# Mutating a nanobody against 2-phospho-L-lactate guanylyltransferase

The surface this nanobody covered on 2-phospho-L-lactate guanylyltransferase was a patch of short strands and their neighbouring loops. One part was largely nonpolar, built around a tyrosine and a leucine. Beside it lay an acidic turn, where two aspartates led into a glycine.

Target sequence: MQATAYTYDSETRSGSVLLDDGTPVPFEAPAFDAGGLRLLRPGQRVRIEVDGDGASRRITLVTLQTF

Starting nanobody: EVQLVESGGGLVKPGGSLRLSCAASGRTSDIKHMAWFRQAPGKEREFVSAILIFGSTFYADSVKGRFTISRDNAKNSLYLQMNSLRAEDTAVYYCAAQTELGNVYREENYDYWGQGTLVTVSS

Folding the sequences together gives this model.
Amino acid sequence: MQATAYTYDSETRSGSVLLDDGTPVPFEAPAFDAGGLRLLRPGQRVRIEVDGDGASRRITLVTLQTF
Amino acid sequence: EVQLVESGGGLVKPGGSLRLSCAASGRTSDIKHMAWFRQAPGKEREFVSAILIFGSTFYADSVKGRFTISRDNAKNSLYLQMNSLRAEDTAVYYCAAQTELGNVYREENYDYWGQGTLVTVSS
């Protein structure tokens, strides 16, 4: 699914994205590292993969917006 | 500690236009998403439009193509350009702001609200 980068901490390689409805979802270093990006900028469009839904939703991948 | 004040409401004939303004003051740097809601007499308040922190815009189906939301961060102001107004658009229009990010369609996610401005569309 698509999202927009909101925060990114380069020391921890973690941050958050905004879903298209404005909802913030955090991501941790494993999800970021799996995506192969060097950094994220606020407002950057990304592709995310998630596990679970609602309040238990976890981001498992943050990478380049593709296709 | 955010204050929101709407203006621009009034009486207009069907097919007419109005531009609503919402001036924000106080800790305006805390403001994230902003939105317009409206409440018609005898009805529950409903979502009209939102503008997200990075500028993406959303509209209720009933207003798509007729209303345009915009935001001027330098003036700390939110606007709603309303064209092709209809009688069913008659309502009190509220400006709302989130300081904690959340789903823009849910009114409980907005922690600051203006007093409302009345729009009456009548012949």

All structures and binding effects here were predicted by a model, and experiments might show something different. Numbering runs sequentially along each chain and follows no antibody scheme.

In the starting model, the binder's Phe54 lay against target Thr4, Tyr6, Leu18, Pro42 and Gly43, and its Leu101 against target Tyr6, Leu18 and Pro24. Binder His33, Leu52, Phe58, Asn103, Val104 and Tyr105 gathered around the target's Asp20 to Gly22. Each mutant was made from, and compared with, the best design up to that point, called the reference.

Mutant 1. K32I, in CDR1, was predicted to weaken binding greatly. The lysine had only grazed target Tyr6, yet with isoleucine the nanobody could not be placed reliably. So slight a contact does not explain so large a loss.

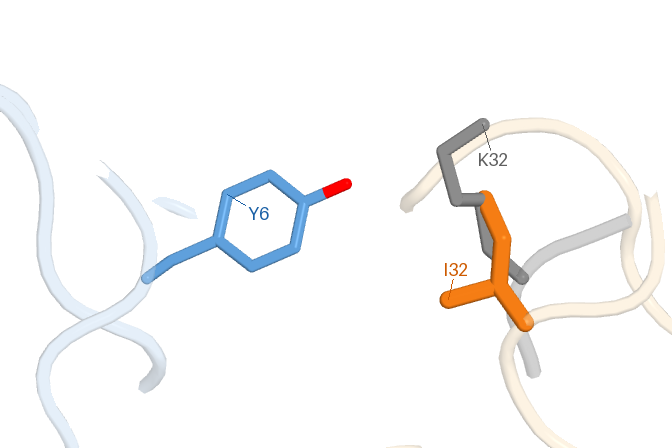
K32I beside target Tyr6, with the old side chain in gray, the new one in orange and the target in blue. Only one of the repeated predictions is pictured each time, with dashes for its possible hydrogen bonds; the discussion ignores those that don't recur across predictions.

Mutant 2. N103S, in CDR3, left predicted binding about the same. Serine kept asparagine's hydrogen bond to target Asp21 but not its packing there, and binder Leu101 lost contact with target Leu18. A small polar side chain seemed sufficient, though the reference kept its asparagine.

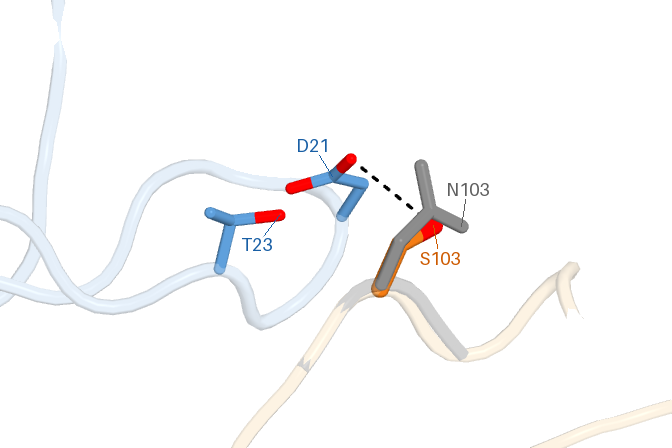
N103S with target Asp21 and Thr23.

Mutant 3. With F54S, in CDR2, the modelled interface deteriorated sharply. The phenyl ring had spanned the target from Thr4, Tyr6 and Leu18 to Pro42 and Gly43, and without it no dependable complex emerged. Serine was probably too small and polar to cover that surface.

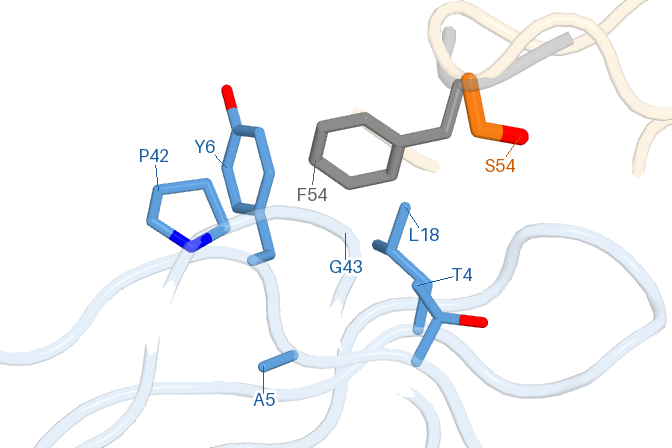
F54S laid onto the reference pose, with target Thr4, Tyr6, Leu18, Pro42 and Gly43.

Mutant 4. H33L/F54Q/N103Y, one mutation in each CDR, made predicted binding far weaker. It removed the histidine that hydrogen-bonded to the backbone of target Gly22, the ring on the nonpolar patch and the asparagine bonded to target Asp21. The binder's position became uncertain, and the blame cannot be assigned to any one change.

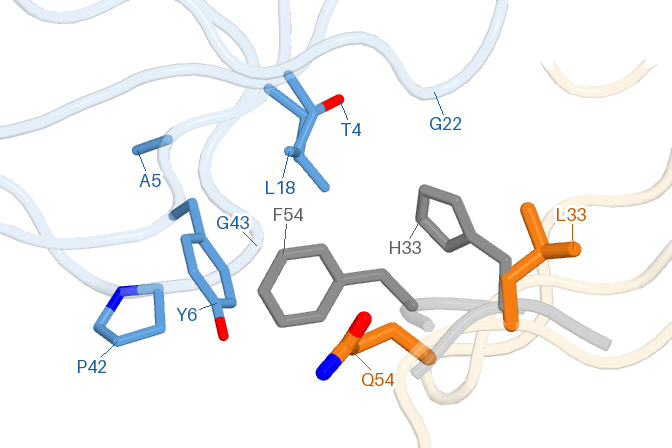
F54Q and H33L laid onto the reference pose, with target Tyr6, Leu18, Gly22 and Pro42.

Mutant 5. L52G, in CDR2, was predicted to strengthen binding. Leucine had rested against target Gly22, whereas glycine made no lasting contact. Meanwhile, binder Ile53 came to lie against target Leu18, and binder Leu101 lost touch with it. The extra room or flexibility may have let CDR2 settle differently. This mutant became the reference.

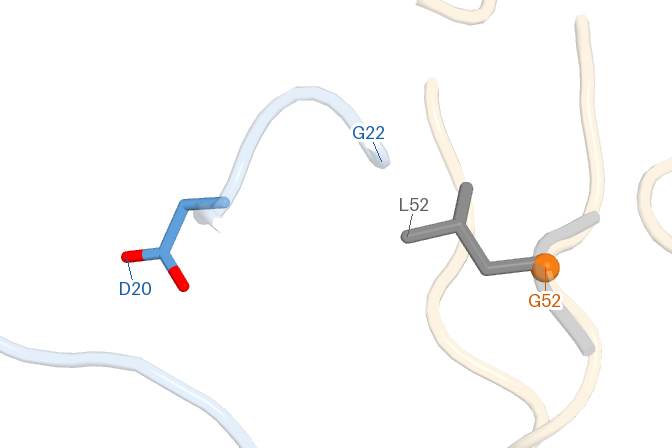
L52G with target Asp20 and Gly22.

Mutant 6. F58K, also in CDR2, gave much weaker predicted binding. Phenylalanine had only brushed target Asp20 and Asp21. A positive charge might seem a natural partner for those acids, but the model found no convincing arrangement for the complex, and the old contacts do not reveal why.

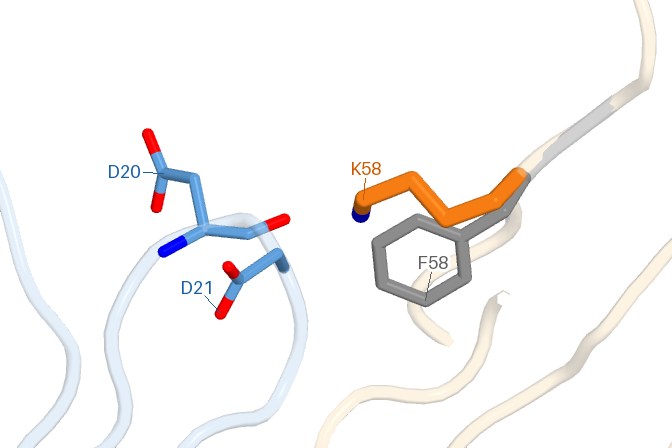
F58K laid onto the reference pose, with target Asp20 and Asp21.

Mutant 7. L101P, in CDR3, was predicted to weaken binding. Leucine had lain against target Tyr6 and Pro24, but the nanobody shifted and proline met target Gly36 and Leu37 instead. Proline restricts the backbone, and in this sequence it may have favored a loop shape that suited the original site less well.

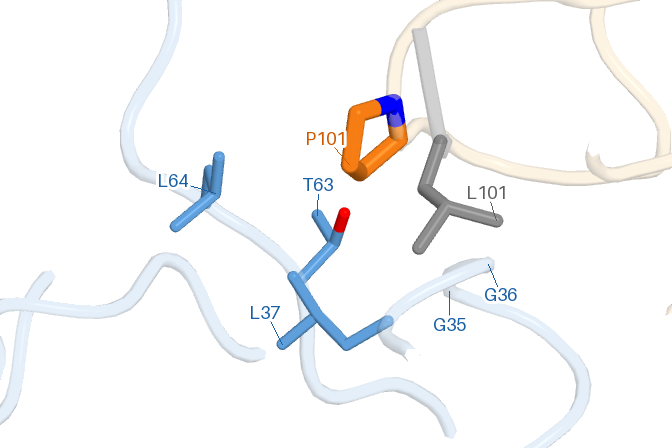
L101P with the old binder laid onto the new pose, near target Gly36, Leu37, Thr63 and Leu64.

Mutant 8. F58H made the modelled interface deteriorate badly. Histidine retained a ring where phenylalanine had skimmed target Asp20 and Asp21, yet the binder could no longer be positioned with confidence. A ring alone was evidently not enough at this position.

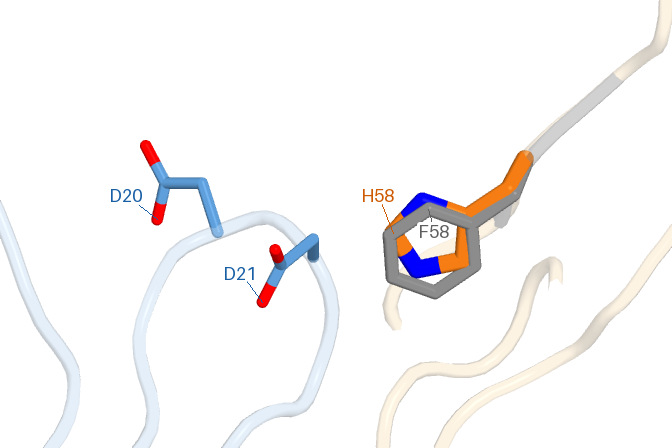
F58H laid onto the reference pose, with target Asp20 and Asp21.

Mutant 9. With N103H, predicted binding was far weaker. Asparagine had nestled against target Asp21 and hydrogen-bonded to it, while histidine yielded no trustworthy complex. Since serine had been tolerated, the likely trouble was the size or geometry of the imidazole ring.

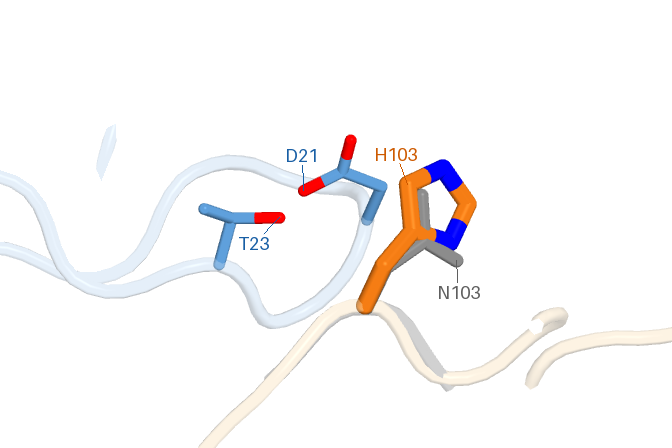
N103H with target Asp21 and Thr23.

Mutant 10. G52L/F58N/Y105L improved the modelled interface. The restored Leu52 again met target Gly22, Asn58 lightly touched target Asp20, and Leu105 in CDR3 gave up the tyrosine's contact with target Asp21. Binder Ile53 also drew away from target Tyr6 and Leu18. These contacts do not readily explain the gain, and no single mutation can take the credit. All three went into the new reference.

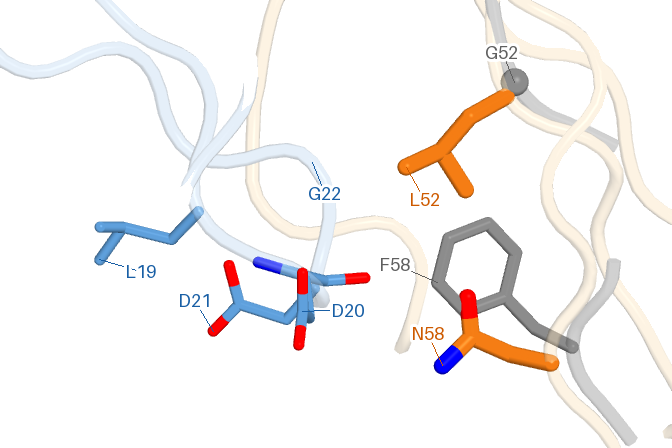
G52L and F58N with target Leu19, Asp20, Asp21 and Gly22.

Mutant 11. L101P, made on this reference, was predicted to strengthen binding and was carried forward. Proline kept leucine's contact with target Tyr6 and dropped the one with target Pro24. The same mutation had displaced the binder in mutant 7, so its effect depended on what occupied binder positions 52, 58 and 105. Here it may have stiffened CDR3 in a shape that already fitted.

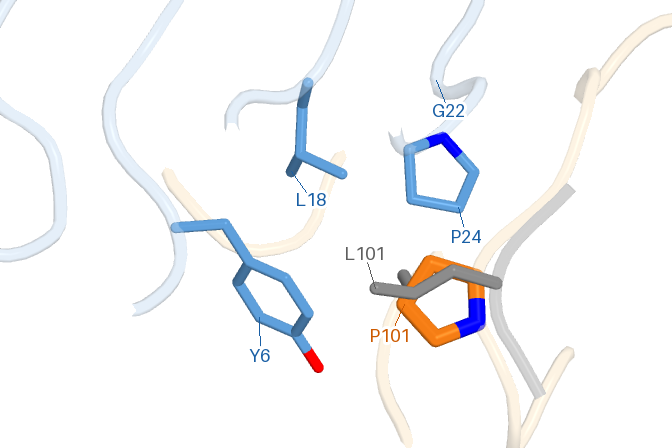
L101P with target Tyr6, Leu18, Gly22 and Pro24.

Mutant 12. L52F led to much weaker predicted binding. Where leucine had met only target Gly22, phenylalanine also reached Asp20 and Asp21, but binder Val104 lost its packing against Asp21. The larger ring probably crowded the turn at the expense of CDR3, so touching more of the target brought no benefit.

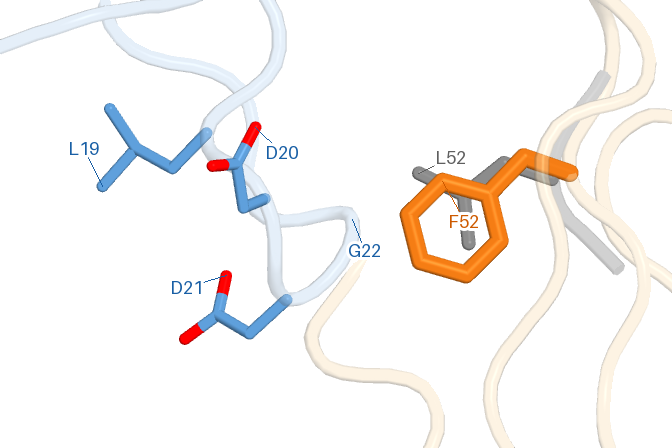
L52F with target Leu19, Asp20, Asp21 and Gly22.

Mutant 13. The modelled interface deteriorated severely with F54S/P101I/V104Y. These mutations replaced the ring on the nonpolar patch, the proline against target Tyr6 and the valine against target Asp21, and no reliable placement remained. F54S had been very damaging alone in mutant 3 and might have sufficed here, although the effects were not separated.

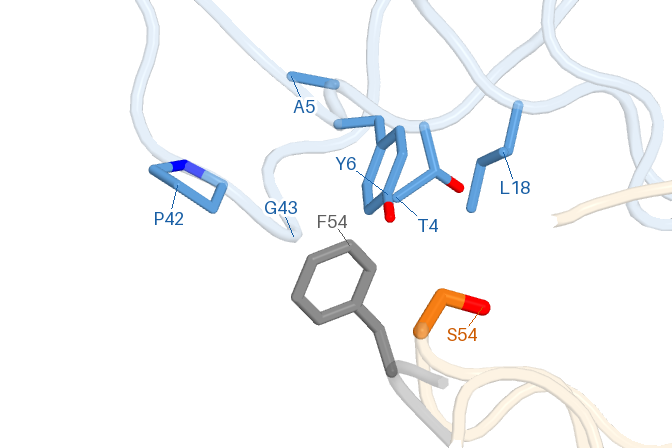
F54S laid onto the reference pose, with target Thr4, Tyr6, Leu18, Pro42 and Gly43.

Mutant 14. F54D was predicted to weaken binding drastically. A short, charged side chain replaced the ring that had covered target Tyr6, Leu18 and their neighbours, and the model could not settle on a complex. Burying a carboxylate against nonpolar groups is costly, and, as with serine, the lost hydrophobic cover probably mattered.

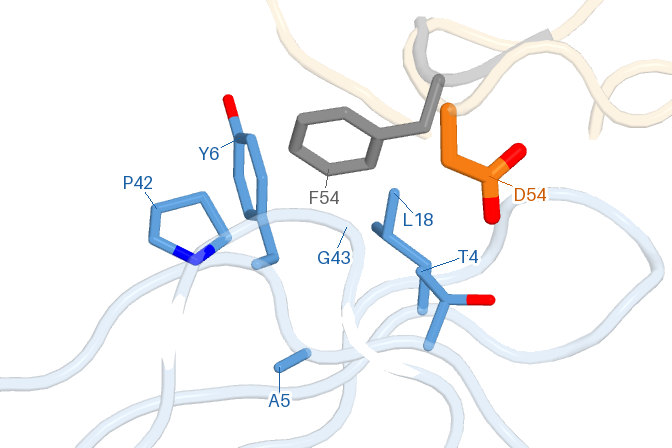
F54D laid onto the reference pose, with target Thr4, Tyr6, Leu18, Pro42 and Gly43.

Mutant 15. With P101I, predicted binding was weaker. Isoleucine kept the contact with target Tyr6 and added target Pro24, much like the earlier leucine. Both reached further than proline and both fared worse in this background, which suggests that proline's advantage lay in backbone shape.

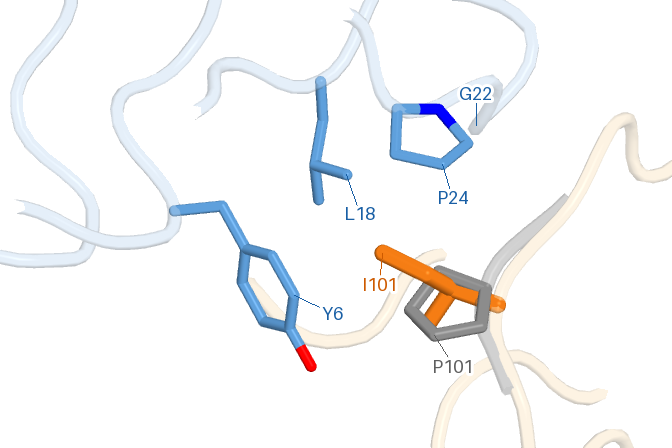
P101I with target Tyr6, Leu18, Gly22 and Pro24.

Mutant 16. N58D caused a steep deterioration of the modelled interface. Asparagine had sat just within reach of target Asp20, and its charged counterpart left the binder without a credible position. Repulsion between the acids is plausible, but lysine and histidine had also fared badly on an earlier reference, so charge alone cannot account for this position.

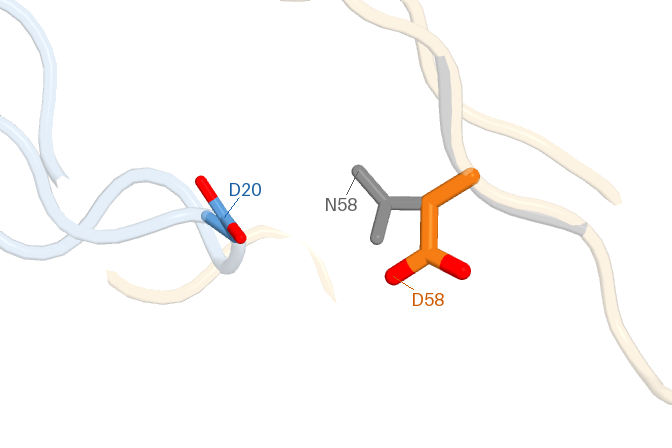
N58D laid onto the reference pose, with target Asp20.

Mutant 17. V104K, in CDR3, made predicted binding far weaker. Valine had pressed against target Asp21 while their backbones shared a hydrogen bond. Lysine offered a complementary charge, yet no well-defined complex resulted. Valine's compact, branched side chain may have helped hold the backbone in line for that bond.

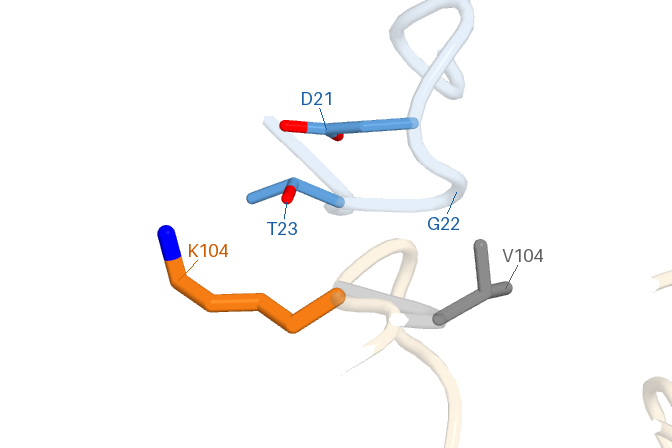
V104K laid onto the reference pose, with target Asp21, Gly22 and Thr23.

Mutant 18. V104N was predicted to weaken binding by a wide margin. Asparagine is much nearer to valine in size, but the fit against target Asp21 again gave way to an uncertain placement. Together with the lysine result, this pointed to a need for valine's branching or nonpolar character.

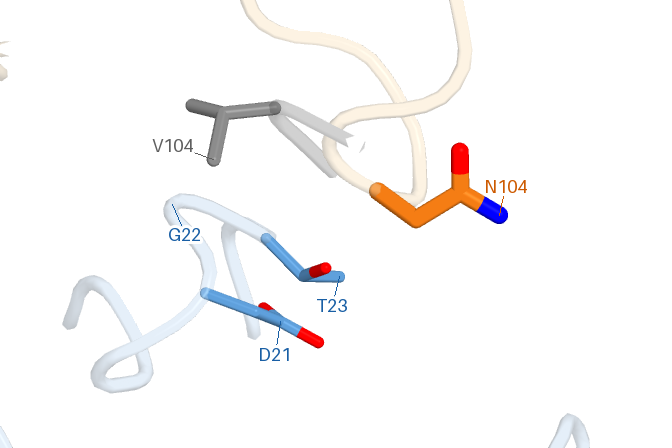
V104N laid onto the reference pose, with target Asp21, Gly22 and Thr23.

The best design overall was mutant 11, which differed from the start by F58N/L101P/Y105L. Its predicted binding was far stronger than that of the starting nanobody, and its interface was modelled with moderate confidence.

Final nanobody: EVQLVESGGGLVKPGGSLRLSCAASGRTSDIKHMAWFRQAPGKEREFVSAILIFGSTNYADSVKGRFTISRDNAKNSLYLQMNSLRAEDTAVYYCAAQTEPGNVLREENYDYWGQGTLVTVSS

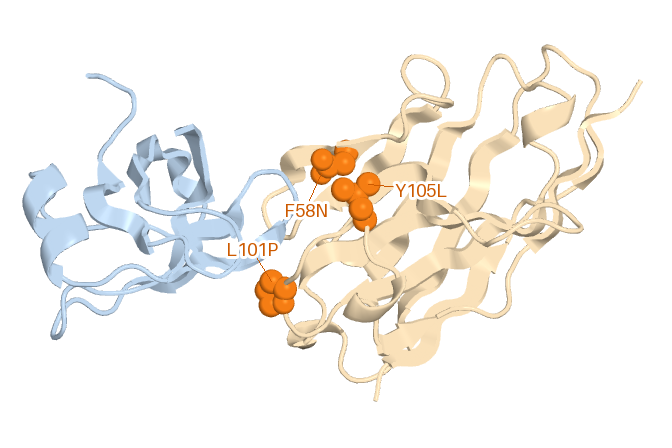
The whole final complex, with the target in pale blue, the binder in pale orange and the side chains that differ from the start as orange spheres.

Against this target, the predictions favored a binder that covered the nonpolar patch while holding the acidic turn through hydrogen bonds. On the patch, that meant a large hydrophobic ring at binder position 54, lying across target Thr4, Tyr6, Leu18, Pro42 and Gly43. Proline at binder position 101, against target Tyr6, was also favored, but only in the design carrying Leu52, Asn58 and Leu105.

At the turn, the favored binder had His33 bonded to the backbone of target Gly22, although that histidine was never changed alone. Target Asp21 was best met by a small hydrogen-bonding side chain at binder position 103, asparagine or serine, and by valine at 104. Binder position 52 accepted glycine or leucine, and the best design had a neutral asparagine at 58.

The predictions argued against small or polar replacements for binder Phe54, rings at 52 or 103, lysine or asparagine at 104, and isoleucine in place of Lys32. They also disfavored lysine, histidine and aspartate at 58. Although the turn was acidic, both lysines introduced beside it made predicted binding much weaker.